An arginine, long and positively charged, sits on a helix of the target, an HD domain-containing protein from Pleosporales. The binder is a 121-residue nanobody with binding loops CDR1, CDR2 and CDR3, numbered sequentially rather than by an antibody scheme. All structures and binding outcomes here are computed, not measured.

Target sequence: MQTRILATITVPNTPSITAAIAYTREQVAPQTFNHVMRSWLIGMASVSRLPTSLTSSLDLEAFAVAAILHDLGWSHNADLVTHDKRFEVDGANAARAFLLEQGWDVDRAQKVWDAIVLHTIPSIAAHASLLTALVSTGVMTELASPDVTRDMFGPDLVQATQDEWEAINRDFPREGLKGHLNETLIGLCRSKPEGVYGTWVAGYGEKFLGGEGWVDKRKGVDLIEGLTRE

Starting nanobody: QVQLQESGGGLVQAGGSLRLSCTYSGQSFSNYFVGWFRQAPGKERETVATILISNGFTQYADAVKGRFTISRDNAKDTVYLEMNSLKPEDTAVYYCASISLFSSSDDYDNWGQGTQVTVSS

Mutations always refer to the nanobody, and each candidate is made from and compared with the current lead, initially the starting design.

What happens when Leu52 to Tyr in CDR2 is combined with Ser100 to Asp in CDR3?

Prediction: Binding is predicted to strengthen, and this candidate becomes the current lead. The starting design has no reliable placement on the target. Now Tyr52 hydrogen-bonds to target Arg4 and rests against Thr18, while Asp100 makes a backbone hydrogen bond with target Arg25. Either mutation could be responsible.

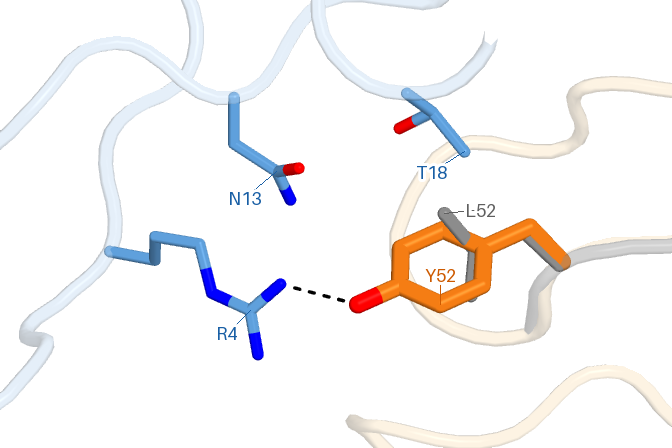
Leu52 to Tyr in the new pose, with the old side chain gray, the new one orange and target Arg4, Asn13 and Thr18 blue. Throughout, dashed lines are the polar contacts of just the one model drawn; the text counts only contacts that most of the models share.

How do Leu101 to Ala and Phe102 to Asp, both in CDR3, affect binding?

Prediction: Predicted affinity is far lower, so the lead stays. Leu101 lies against target Thr18, Ile21 and Ala22, and Phe102 against target Arg4, Leu6, Ile21, Met37 and Phe172. The candidate cannot be placed reliably, probably because shrinking one side chain and charging the other removes cover from a largely nonpolar patch.

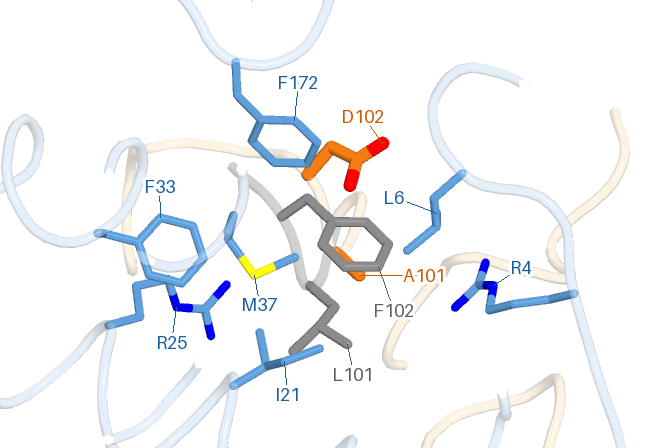
Leu101 to Ala and Phe102 to Asp, overlaid on the earlier pose near target Arg4, Leu6, Ile21 and Phe172.

What about Ser30 to Asn in CDR1 with Leu101 to Lys?

Prediction: The pair is predicted to weaken binding greatly and is dropped. No dependable binding arrangement emerges. Ser30 only grazes target Arg4, so the likelier cause is a charge replacing Leu101 against the target helix.

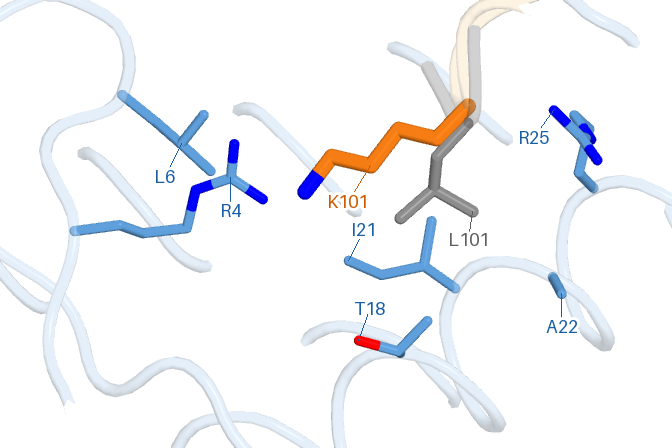
Leu101 to Lys, overlaid on the earlier pose near target Thr18, Ile21, Ala22 and Arg25.

What does Ile99 to Leu in CDR3 do?

Prediction: Predicted affinity is far higher, making this the current lead. Ile99 has no lasting target contact, whereas Leu99 lies against target Arg25, perhaps because its different branching fits the arginine's hydrocarbon stem. The nanobody also shifts. Its Phe33 meets target Arg25 and Glu26, Tyr52 moves from target Thr18 to Ala22, and Asn31 and Tyr52 lose their hydrogen bonds to target Arg4.

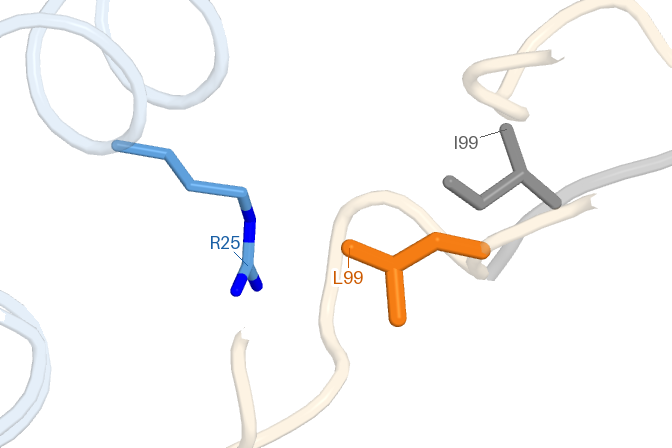
Ile99 to Leu beside target Arg25.

How does the reversal Tyr52 to Leu fare?

Prediction: It is predicted to weaken binding sharply, so Tyr52 stays. Tyrosine sits against target Ala22, while leucine only brushes Thr18 and Ala22. Binder Phe33 also loses contact with target Glu26. The larger ring probably reaches the helix more easily.

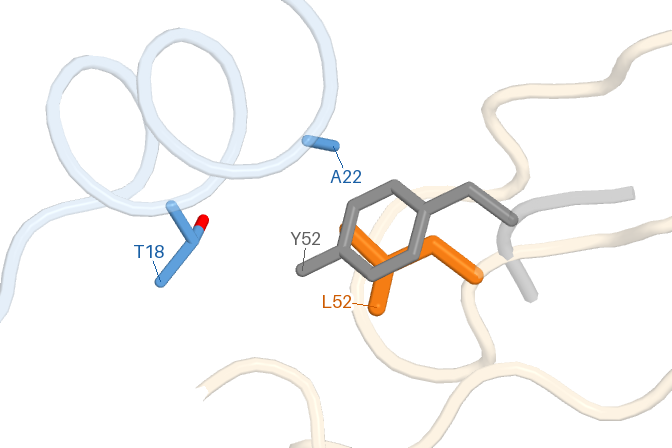
Tyr52 to Leu beside target Thr18 and Ala22.

What follows from Phe29 to Leu and Phe33 to Leu in CDR1?

Prediction: Predicted affinity rises, and both mutations join the current lead. Position 29 has no persistent target contact either way. Phe33 presses against target Ala22, Arg25 and Glu26, whereas Leu33 merely skims Ala22 and Arg25.

Elsewhere in the binder, Asn31 regains its hydrogen bond to target Arg4, Tyr52 returns from target Ala22 to Thr18, and Asn55 hydrogen-bonds to the backbone of target Pro15. Ser104 loses its bond to the backbone of target Asp171. Less bulk may let the loops settle differently, but the mutations' effects cannot be separated.

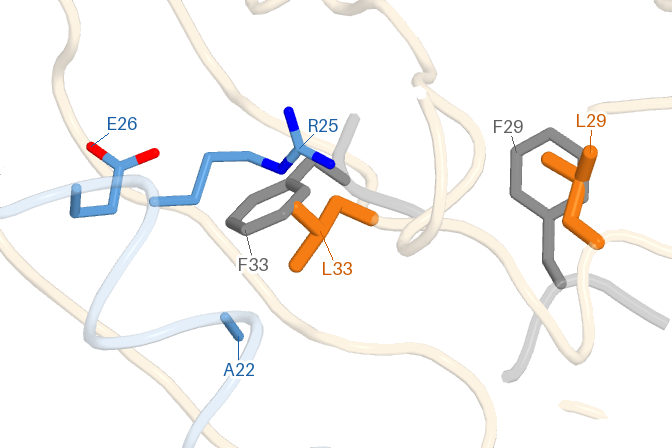
Phe29 to Leu and Phe33 to Leu, with target Ala22, Arg25 and Glu26.

What is the effect of Thr50 to His in CDR2?

Prediction: Binding is predicted to be much weaker, and the lead is unchanged. Thr50 lightly touches target Glu26, and with histidine the nanobody's placement becomes uncertain. The ring may be too bulky, though that faint contact does not establish why.

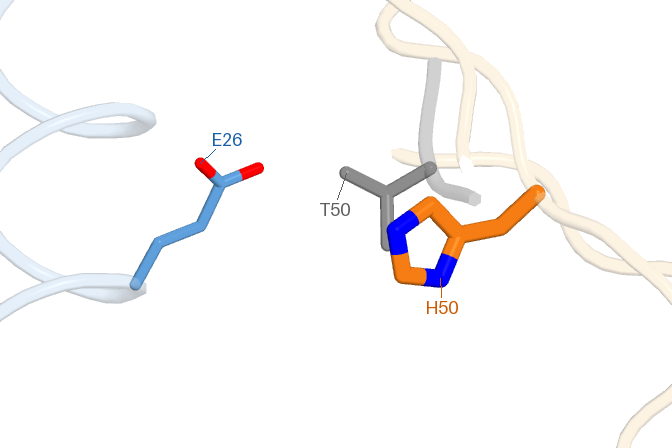
Thr50 to His beside target Glu26.

How does a candidate with Phe57 to Trp in CDR2 and Phe102 to Tyr compare?

Prediction: Its predicted affinity is far lower, so neither mutation is kept. Trp57 retains contact with target Ala19, Ala22, Tyr23 and Phe98. Tyr102 retains target Arg4, Leu6 and Ile21 and adds a hydrogen bond to Asn13. However, binder Asn31, Asn55 and Gln59 lose hydrogen bonds to target Arg4, Pro15 and Ala22, respectively. One or both larger side chains may displace their neighbours.

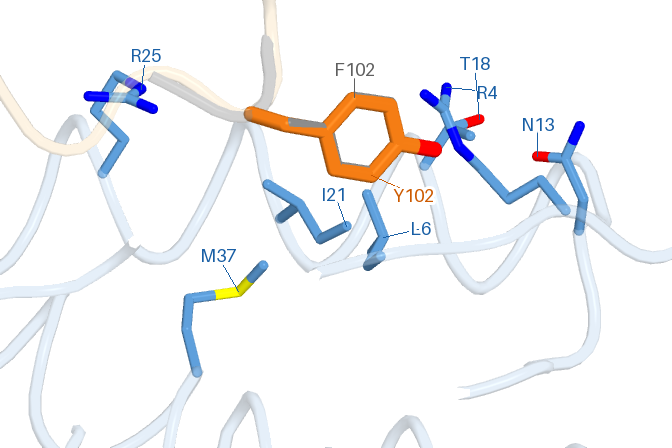
Phe102 to Tyr among target Arg4, Leu6, Asn13 and Ile21.

What happens with Asn31 to Ser in CDR1 and Asp106 to Gln in CDR3?

Prediction: Predicted affinity is about the same, and the current lead stands. Ser31 only grazes target Arg4, where asparagine forms a hydrogen bond. Gln106 stays against target Pro30 but lacks aspartate's salt bridge to Arg25. Binder Ser104 regains its bond to the backbone of target Asp171. That may compensate, or the lost interactions may matter little.

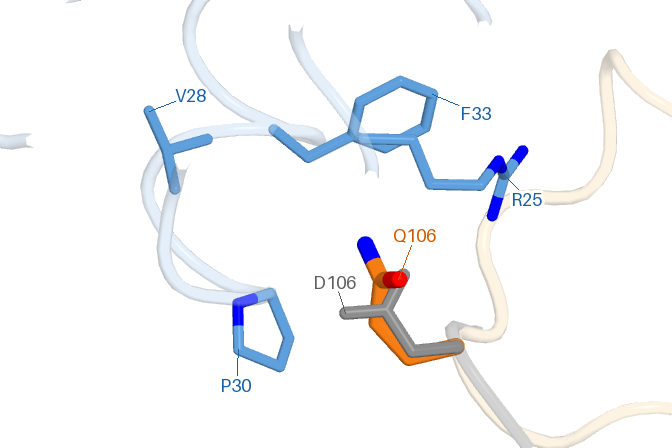
Asp106 to Gln near target Arg25, Val28 and Pro30.

What does Asn55 to Ser in CDR2 do?

Prediction: It is predicted to strengthen binding and is carried forward. Asn55 hydrogen-bonds to target Thr18 and the Pro15 backbone, while Ser55 hardly reaches Thr18. Binder Phe57 also loses contact with target Tyr23. These losses do not explain the gain, though a smaller residue may fit with less strain.

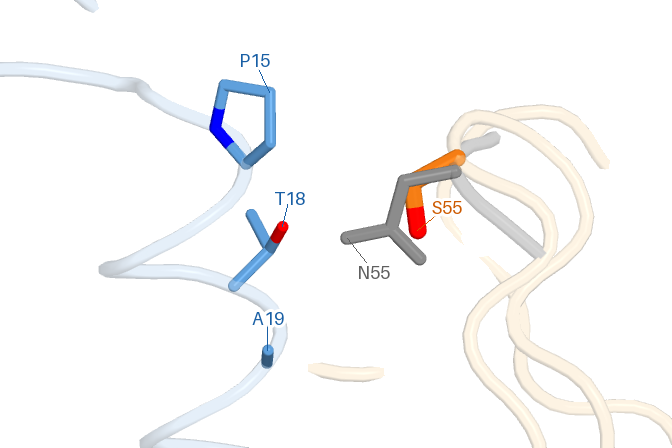
Asn55 to Ser near target Pro15, Thr18 and Ala19.

What about Ser55 to Arg?

Prediction: Predicted affinity falls steeply, so Ser55 stays. The nanobody adopts a different pose. Instead of brushing target Thr18, residue 55 forms a salt bridge with target Asp156, hydrogen-bonds to the Ala126 backbone and lies against Leu157. A long, charged side chain probably fits poorly at the original site.

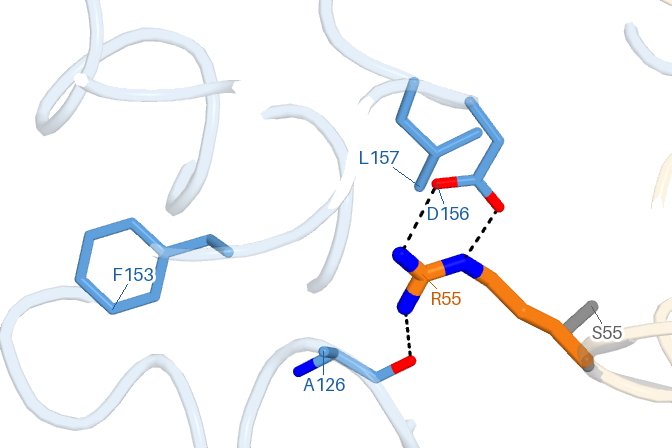
Ser55 to Arg in the new pose, with target Ala126, Phe153, Asp156 and Leu157.

How does Phe102 to Leu fare on its own?

Prediction: This mutation is predicted to weaken binding greatly and is set aside. Without the ring against target Arg4, Leu6 and Ile21, no reliable placement remains. Leucine is also nonpolar, so the patch appears to need phenylalanine's size or flat shape.

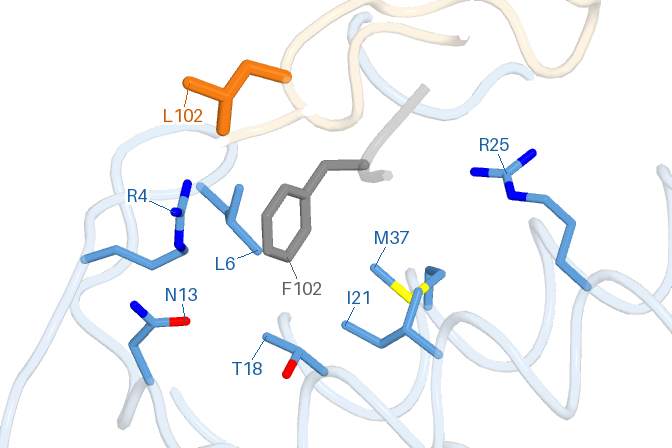
Phe102 to Leu, overlaid on the earlier pose near target Arg4, Leu6 and Ile21.

What if Phe57 to Tyr accompanies Phe102 to Leu?

Prediction: Predicted affinity is again far below that of the current lead, which stays. There, Phe57 lies against target Ala19, Ala22 and Phe98, but this candidate has no dependable pose. Phe102 to Leu alone causes such a loss, leaving the effect of Tyr57 unknown.

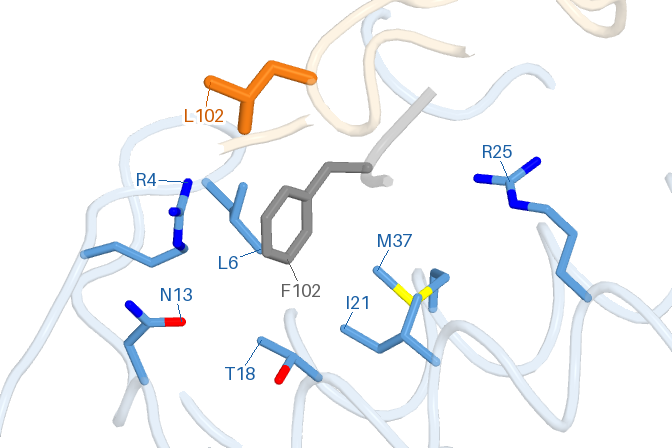
Phe102 to Leu from this pair, overlaid on the earlier pose near target Arg4, Leu6 and Ile21.

What is the effect of Asp106 to Asn?

Prediction: Predicted binding is essentially unchanged, and the lead keeps Asp106. Asparagine replaces the salt bridge to target Arg25 with a hydrogen bond and loses contact with Pro30. As with glutamine, the negative charge appears dispensable.

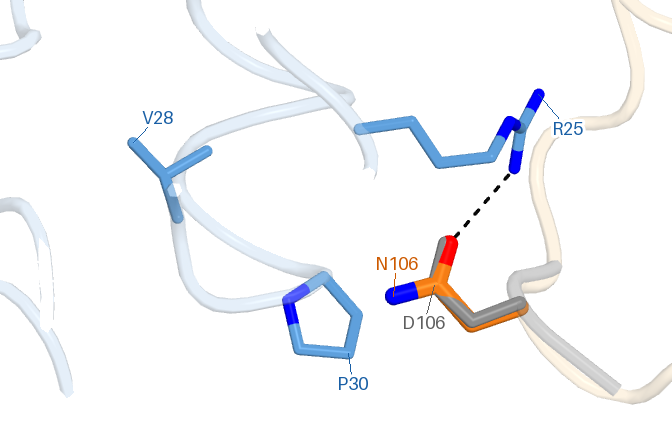
Asp106 to Asn near target Arg25, Val28 and Pro30.

The best design overall combines Phe29 to Leu, Phe33 to Leu, Leu52 to Tyr, Asn55 to Ser, Ile99 to Leu and Ser100 to Asp. Its interface is modelled with confidence, and its predicted affinity is far higher than the starting design's.

Final nanobody: QVQLQESGGGLVQAGGSLRLSCTYSGQSLSNYLVGWFRQAPGKERETVATIYISSGFTQYADAVKGRFTISRDNAKDTVYLEMNSLKPEDTAVYYCASLDLFSSSDDYDNWGQGTQVTVSS

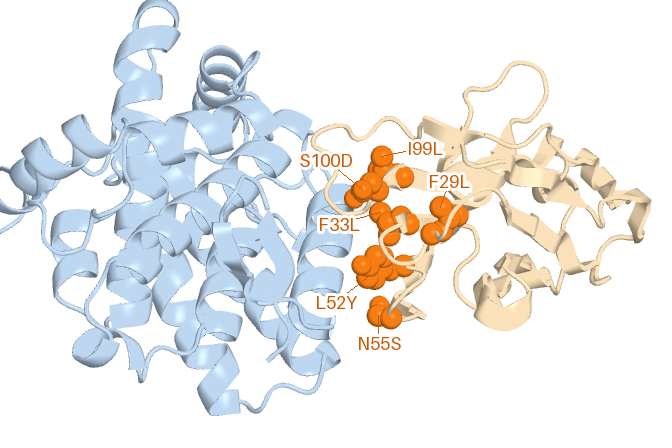
The whole final complex, with the target pale blue, the binder pale orange and side chains that differ from the start as orange spheres.

The predictions favor a binder that covers the target helix from Thr18 to Glu26 and surrounds its Arg25 with CDR3. Binder Leu99 lies against that arginine, while Leu101, Ser103 and Ser105 make backbone hydrogen bonds with it. The clearest preferences in the binder are leucine at 99, phenylalanine at 102 against target Arg4, Leu6 and Ile21, tyrosine at 52, and a small serine at 55. Nonpolar Leu101 and Phe57 also appear worth keeping against the helix, though neither is mutated alone. Position 106 accepts neutral polar side chains as well as aspartate.

The predictions disfavor histidine at 50, arginine at 55 and leucine at 52 or 102. With less certainty about the cause, they also argue against shrinking or charging 101, charging 102, and enlarging 57 and 102 together.